The target is a UBP-type domain-containing protein.

Target sequence: MSVFKGIDTGVAPSGPGCGDCDADGSWWFHLRRCAQCGHIGCCDDSLGKHATAHNRETGHPIIQSYEPDETWMFDYRIDALVDGPQLAPPTHHPLAQPTPGPADRLPADWVQQLS

Starting nanobody, numbered sequentially along the chain: EVQLVESGGGLVQPGGSLRLSCAASGRSLSLYNMAWYRQAPGKGRELVAGISYTGIPLYADSVKGRFTISRDNAKNTLYLQMNSLRPEDTAVYYCAALTVARSFFALLRPPSIDYWGQGTLVTVSS

Co-folded model of the target and the binder:
Amino acid sequence: MSVFKGIDTGVAPSGPGCGDCDADGSWWFHLRRCAQCGHIGCCDDSLGKHATAHNRETGHPIIQSYEPDETWMFDYRIDALVDGPQLAPPTHHPLAQPTPGPADRLPADWVQQLS
Amino acid sequence: EVQLVESGGGLVQPGGSLRLSCAASGRSLSLYNMAWYRQAPGKGRELVAGISYTGIPLYADSVKGRFTISRDNAKNTLYLQMNSLRPEDTAVYYCAALTVARSFFALLRPPSIDYWGQGTLVTVSS
Repeated sequence: MSVFKGIDTGVAPSGPGCGDCDADGSWWFHLRRCAQCGHIGCCDDSLGKHATAHNRETGHPIIQSYEPDETWMFDYRIDALVDGPQLAPPTHHPLAQPTPGPADRLPADWVQQLS
Repeated sequence: EVQLVESGGGLVQPGGSLRLSCAASGRSLSLYNMAWYRQAPGKGRELVAGISYTGIPLYADSVKGRFTISRDNAKNTLYLQMNSLRPEDTAVYYCAALTVARSFFALLRPPSIDYWGQGTLVTVSS
């Protein structure tokens, strides 16, 4: 089952947003989900880059987008998009939570800060 | 694997216009942040314009207001409309693709590009 290595379709997301951003009072551009353990982390356009930090800390190789209507998966080991079994659709983020987010921590000049 | 093929380059007078196209095959462009780079003789490649997979554009200061980047995911094609062309716009123009998983805003810094086209020459001659 090499195509399923690093993917556990039964894991629950760790929270409705990036928990690491919540813990340090920061904000995110887009969210990613670790396909192995369900960790929700911010993308590499975000200042925190917490999804990549999670990969570096755990070695968990595969993320799936945690954005609405997106199904793409990325494998850090080969630096490429991959096909694989899909995790359950987001229950909180895409329809209920704006991106970037969360709204109460998003600075008015966020585009300039990411540019 | 994605293949990118540029077209639409040519010779144009200053003040003229050209529209470049980049046809993609292999995978849908909806999975990529896309960009145009250019390289004048003796210089490195520089970003001209980028467009995120969700349609957010970025422009180099030197082309802002004159060039427009756009994408048509149904045709799997990236475009660059170049207006008010100047001799300093003379360069080989390259289409570039960067997976959605990579940083789009890092295009302002030379990123690791996943796929390059072969280039199309634009010459602006007075």

Every structure and outcome here is a model's prediction, and none comes from an experiment.

The first variant makes two swaps in the binder, Y53H in CDR2 and R102L in CDR3. In the starting design, Tyr53 hydrogen bonds to the target's Glu70 and rests against it, while Arg102 forms a salt bridge with the target's Asp79. Together, the swaps are predicted to be deleterious, so the starting sequence remains the working design.

His53 keeps the hydrogen bond but loses the packing, and Leu102 only grazes Asp79. The binder's Ser103 also slips away from the target's Asp44. Trading a charge pair for a hydrophobic side chain beside a carboxylate is a plausible cost, though its effect cannot be separated from that of the smaller ring at position 53.

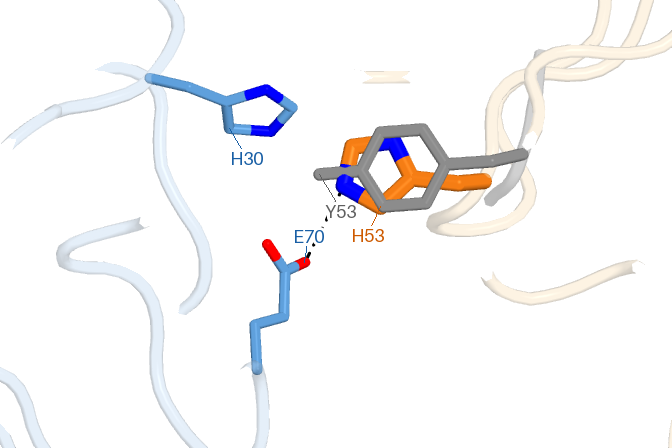
The Y53H swap, with the old side chain in gray, the new one in orange, and the target's His30 and Glu70 in blue. The close-ups each come from a single predicted structure, whose polar contacts are dashed; only those that persist from model to model count as bonds in the text.

Next comes R102K alone, replacing the arginine that pairs with the target's Asp79. By the model, this variant is more likely to bind, and it becomes the working design.

Lys102 preserves the salt bridge and adds contact with the target's Phe74. Lysine carries a compact charged group at the end of a flexible hydrocarbon chain, which probably suits a spot where an acid and an aromatic ring sit close together. The tip can serve the acid while the chain lies against the ring.

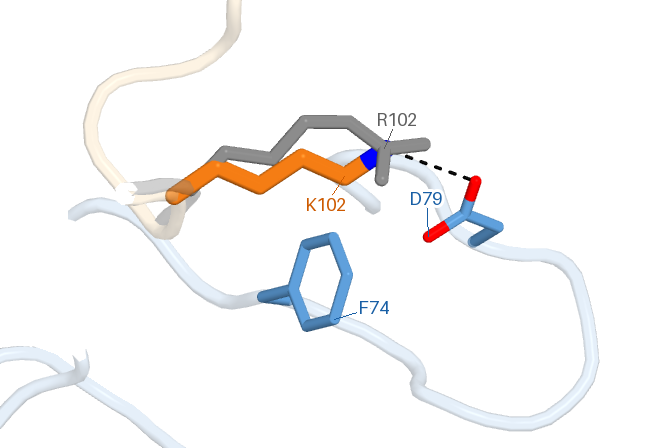
R102K beside the target's Phe74 and Asp79.

T99A and V100P change two neighbors in CDR3. Thr99 touches the target's Leu81, while Val100 sits against the target's Trp72 and makes a backbone hydrogen bond to its Arg32. The pair is predicted to be strongly beneficial, and both swaps join R102K in the working design.

Ala99 now meets the target's Phe74. Pro100 keeps both of valine's interactions and reaches Leu81 as well. The other binder loops adjust: Arg27 gains contact with Leu81, Leu31 gives up Trp72, and Tyr53 moves its packing from the target's His30 to Trp72. Proline restricts the backbone, so it may hold CDR3 in a shape that fits this hydrophobic patch, with the small alanine leaving room for a closer approach. Since the swaps arrive together, neither can take the credit alone.

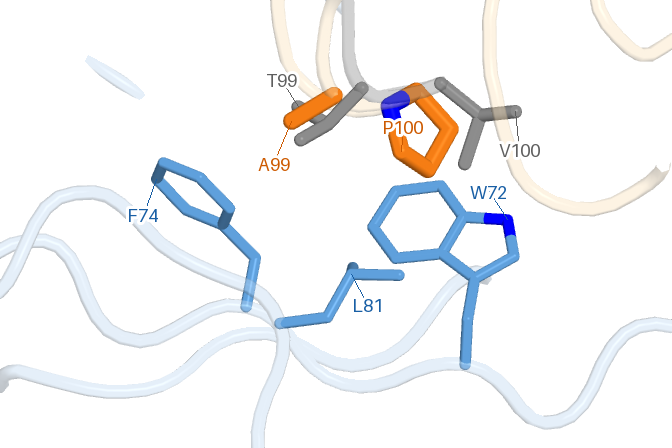
T99A and V100P with the target's Trp72, Phe74 and Leu81.

In CDR1, L31K and Y32K replace two residues that both lean on the target's Leu81. The model finds this variant far less likely to bind than the working design, and the swaps are dropped.

It cannot place the nanobody on the target with confidence, so there are no new contacts to interpret. A reasonable guess is that two adjacent charges make poor substitutes for the leucine and aromatic ring that cover a nonpolar side chain. Burying a lysine's charge is costly without an acidic partner to compensate.

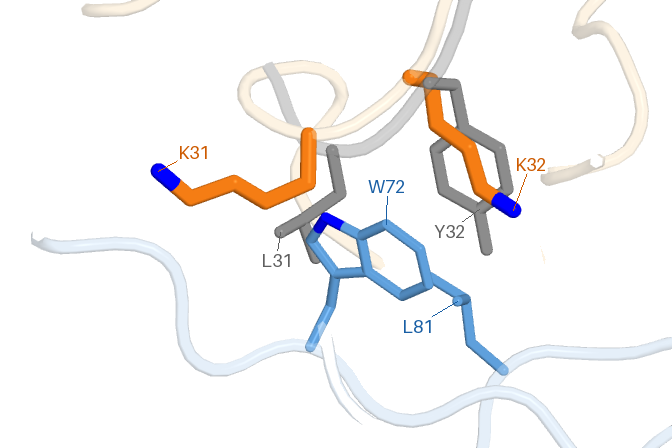
L31K and Y32K near the target's Trp72 and Leu81, with the variant laid onto the earlier design's pose.

F105Y adds a hydroxyl to a CDR3 ring. Phe105 nestles among the target's Phe29, Asp45 and Leu114, and its backbone hydrogen bonds to Asp45. The swap is predicted to be deleterious, and phenylalanine stays.

Tyr105 makes all the same contacts, so they do not explain the difference. One possibility is that the hydroxyl is partly shielded from water without gaining a hydrogen bond in return.

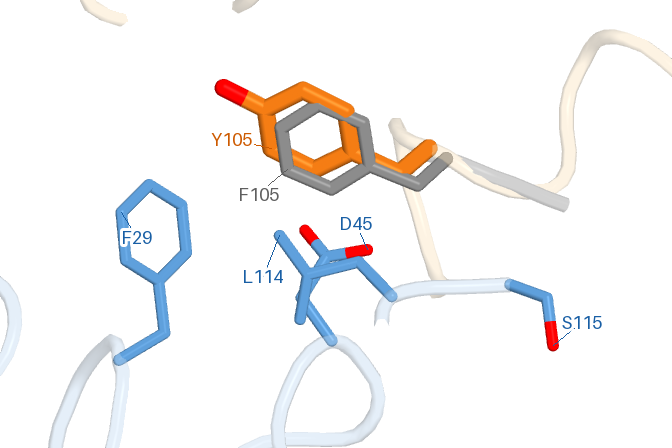
F105Y among the target's Phe29, Asp45, Leu114 and Ser115.

Farther along CDR3 are R109L and P111G. Arg109 just brushes the target's Ser115, and Pro111 has no consistent contact with the target. This combination is predicted to be strongly deleterious and is not carried forward.

Neither new residue settles against the target, and the changes show up elsewhere. The binder's Lys102 loses the target's Phe74, and Phe105 loses both its packing and its backbone hydrogen bond with the target's Asp45, although Leu31 in CDR1 regains the target's Trp72. This stretch may support the part of the loop that binds. Replacing rigid proline with flexible glycine could loosen it, but the loss of arginine could contribute too.

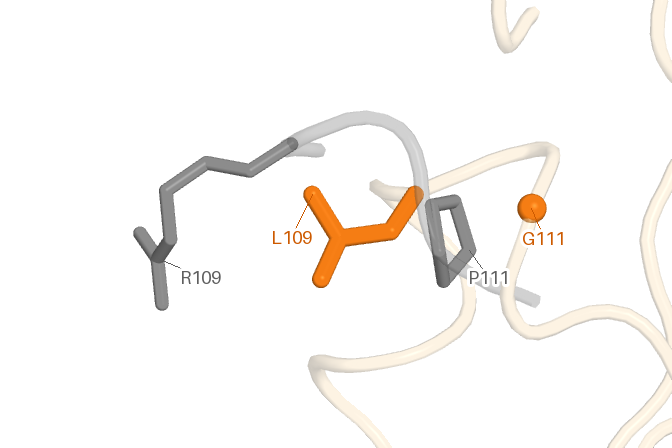
R109L and P111G, with the old binder laid onto the new pose and no target residue close enough to draw.

A101H puts an imidazole ring in place of a CDR3 methyl group that is tucked against the target's Trp72 and Phe74. The result is much less likely to bind, by the model, so the working design keeps Ala101.

No reliable binding arrangement emerges for this variant. The likely problem is space: alanine fits closely against the two aromatic side chains, and a larger, more polar histidine may be unable to sit there without pushing the loop away.

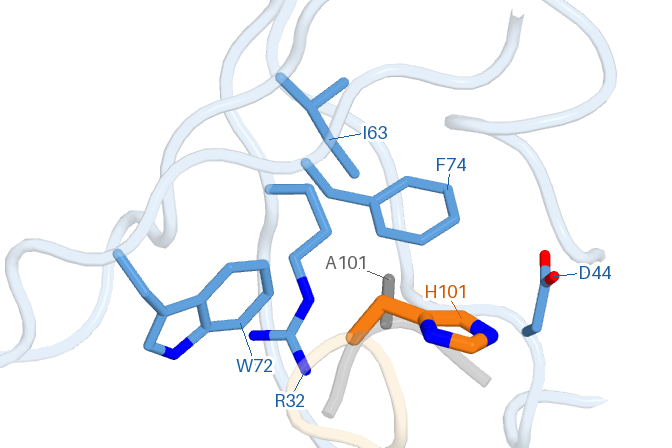
A101H with the target's Arg32, Asp44, Ile63, Trp72 and Phe74.

Back in CDR2, Y53W changes a tyrosine that now touches both Glu70 and Trp72 on the target and hydrogen bonds to Glu70. The model predicts a strongly deleterious effect, and Tyr53 is retained.

The binder's position becomes uncertain, leaving only chemistry to suggest a reason. Tryptophan is bulkier than tyrosine and presents its hydrogen bond donor in a different place. Tyrosine may have the right reach to bond and pack at once, which would also fit the earlier histidine keeping only the bond.

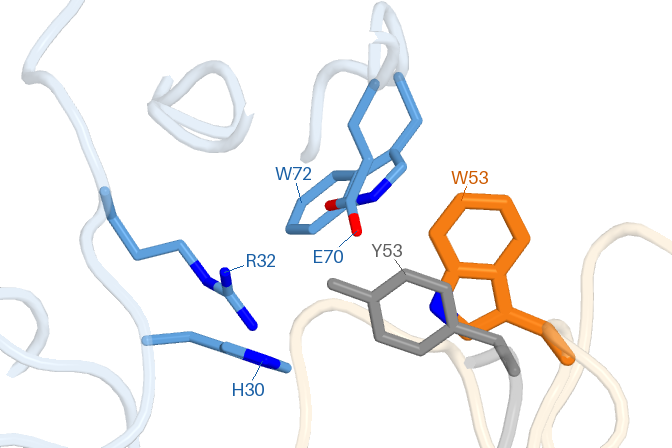
Y53W with the target's His30, Arg32, Glu70 and Trp72.

Another variant combines R27Y in CDR1 with K102N in CDR3. The old residues do similar jobs: Arg27 lies against the target's Leu81 and pairs with its Asp83, while Lys102 lies against its Phe74 and pairs with its Asp79. Binding is far less likely in the model's view, and neither swap is kept.

The prediction gives no trustworthy picture of this complex. Both replacements are uncharged, so neither can form the original salt bridge. Losing two attractions to the target's acids at once is a likely explanation, although the share due to each is unknown.

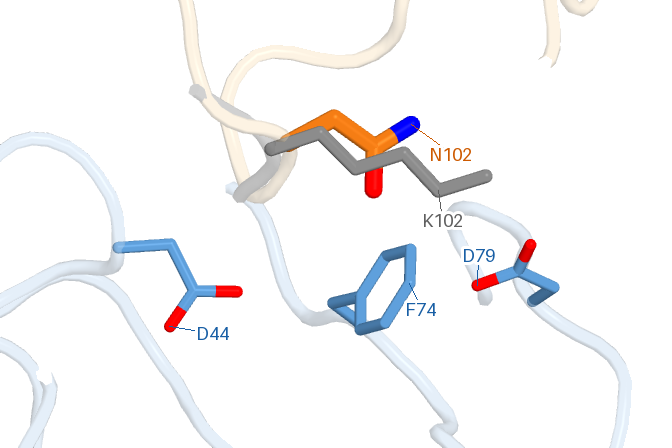
K102N near the target's Asp44, Phe74 and Asp79.

S103T adds a methyl group to the CDR3 serine that touches the target's Asp44 and hydrogen bonds to its Asp45. This swap is predicted to be strongly deleterious, leaving the working design unchanged.

Thr103 rearranges the interactions, bonding to the backbone of Asp44 and merely resting against Asp45. The binder's Arg27 also loses its packing with the target's Leu81. Threonine branches right next to the backbone, and that branch may turn the hydroxyl away from its preferred partner. Even a conservative swap can matter when a hydrogen bond depends on precise geometry.

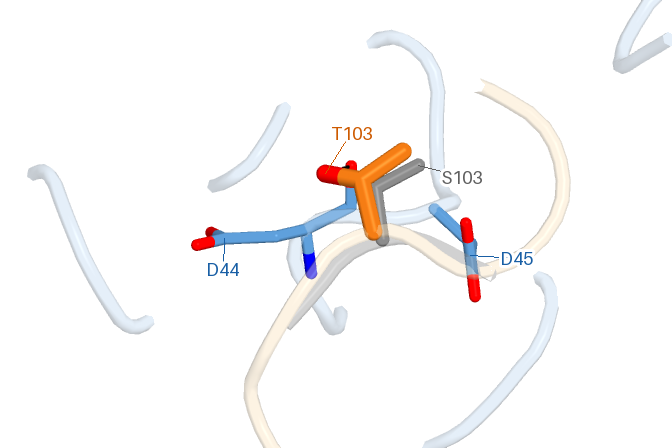
S103T beside the target's Asp44 and Asp45.

With K102H, the only change is to the binder lysine that contacts the target's Phe74 and forms a salt bridge with Asp79. The model rates the variant much less likely to bind, and Lys102 stays.

His102 still touches Phe74, but it offers Asp79 a hydrogen bond in place of the salt bridge. Histidine is mostly uncharged near neutral pH, which points to positive charge as the important feature here. That reading fits the whole series at this position: arginine and lysine both pair with Asp79, while the variants carrying leucine, asparagine or histidine all lose ground.

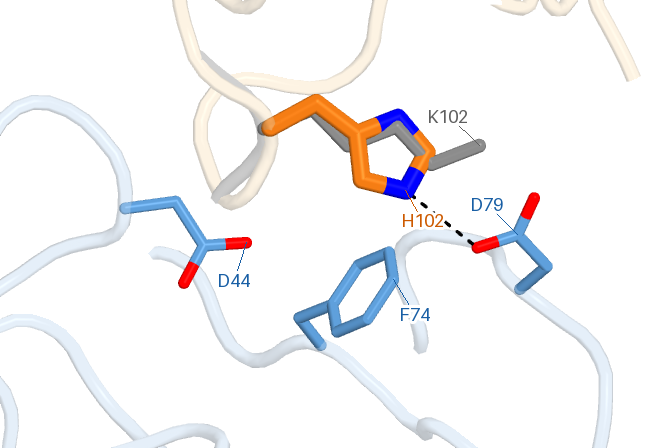
K102H with the target's Asp44, Phe74 and Asp79.

F105R and R109N revisit two CDR3 positions. Phe105 contacts the target's Phe29, Asp45 and Leu114 and bonds to Asp45 through its backbone, whereas Arg109 only skims the target's Ser115. A strongly deleterious effect is predicted, and the pair is set aside.

The model does not settle on a dependable placement for this binder. Arginine might seem a natural partner for Asp45, but it would also bring a charge up against Phe29 and Leu114. The loss of the nonpolar ring is the more obvious suspect, though a contribution from R109N cannot be excluded.

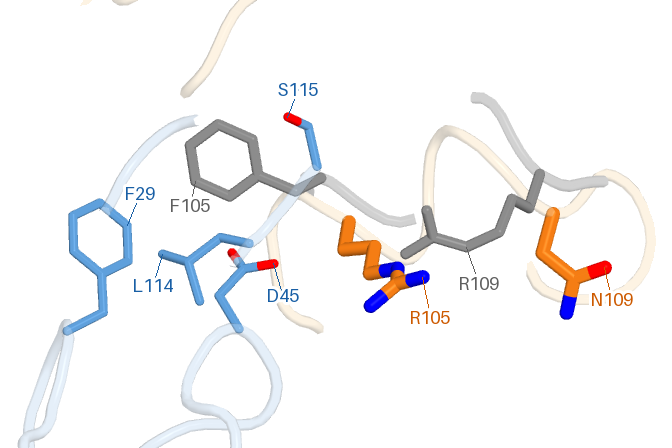
F105R and R109N laid onto the earlier design's pose, with the target's Phe29, Asp45, Leu114 and Ser115.

S103K places a positive side chain where the binder's serine touches the target's Asp44 and hydrogen bonds to Asp45. By the model, it is less likely to bind, so serine remains.

Lys103 keeps contact with Asp44 but forms no salt bridge with either acid. It extends to the target's Lys49, bringing two positive charges close together, and that repulsion probably adds to the cost of the missing hydrogen bond. Both replacements tried here lose the bond to Asp45. Threonine fares worse than the longer lysine, so size alone does not account for the pattern.

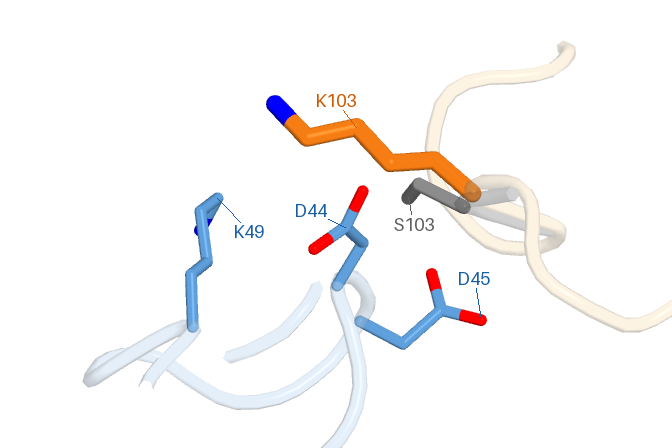
S103K with the target's Asp44, Asp45 and Lys49.

R27L and R109Y replace two binder arginines. Arg27 contacts the target's Leu81 and makes a salt bridge with Asp83, while Arg109 has only a glancing contact with the target's Ser115. The swaps are predicted to be deleterious, and both arginines are kept.

Tyr109 remains at the fringe of Ser115, but Leu27 makes no lasting contact with the target, even with the nonpolar Leu81. The visible losses are therefore at position 27, where arginine's length and charge probably both help, although this variant does not isolate that swap.

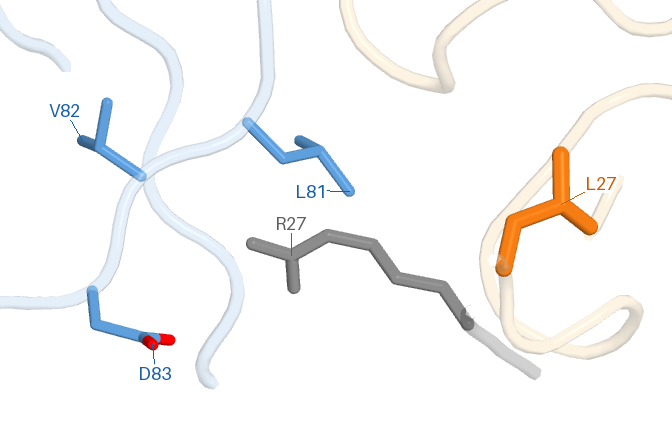
R27L near the target's Leu81, Val82 and Asp83.

F104V alters a CDR3 residue whose contact with the target is a backbone hydrogen bond to Asp45. The model judges this variant far less likely to bind, and Phe104 is retained.

Val104 keeps its own hydrogen bond, but the neighboring Phe105 loses both its backbone bond and its packing with Asp45. The ring at position 104 may help shape the loop, or the branched valine may favor a different backbone conformation. In either case, a side chain can apparently matter through the way it positions its neighbor.

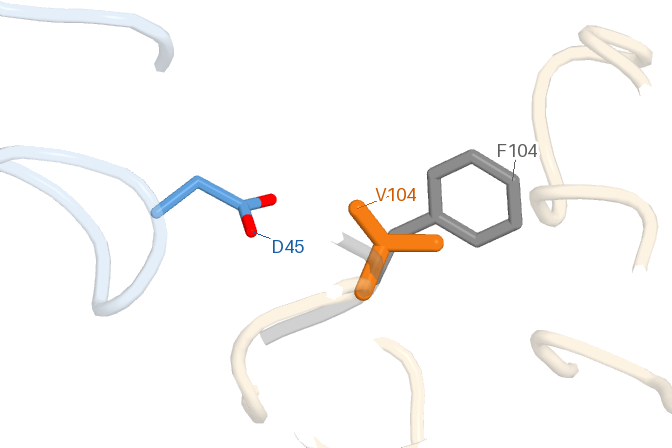
F104V beside the target's Asp45.

The best design overall carries T99A, V100P and R102K. By the model, it is far more likely to bind than the starting nanobody, and its interface is predicted with confidence.

Final sequence: EVQLVESGGGLVQPGGSLRLSCAASGRSLSLYNMAWYRQAPGKGRELVAGISYTGIPLYADSVKGRFTISRDNAKNTLYLQMNSLRPEDTAVYYCAALAPAKSFFALLRPPSIDYWGQGTLVTVSS

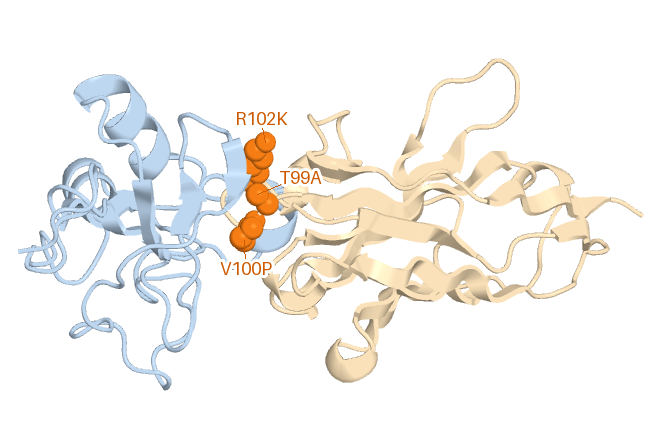
The whole final complex, with the target in pale blue, the binder in pale orange, and the side chains that differ from the start as orange spheres.

Against this target, the predictions favor a CDR3 that fits closely over the hydrophobic patch of Trp72, Phe74 and Leu81. The binder's compact Ala99, Pro100 and Ala101 provide that fit, with Leu31 and Tyr32 helping to cover Leu81. Around the patch, they favor partners for the target's acids: lysine at binder position 102 for Asp79, arginine at 27 for Asp83, and tyrosine at 53 for Glu70. The target's Asp45 is best served by hydrogen bonds from the binder's Ser103 and the backbone of Phe104 and Phe105, while the nonpolar ring of Phe105 meets the target's Phe29 and Leu114.

The predictions argue against a bulky residue at binder position 101, a larger ring at 53, loss of the positive charge at 102, and threonine or lysine at 103. Variants that add charge at 31 and 32, or polarity at 105, also fall behind. They further favor keeping Phe104 and the Arg109 and Pro111 pair, whose side chains have little direct contact with the target but may hold the binding loop in shape.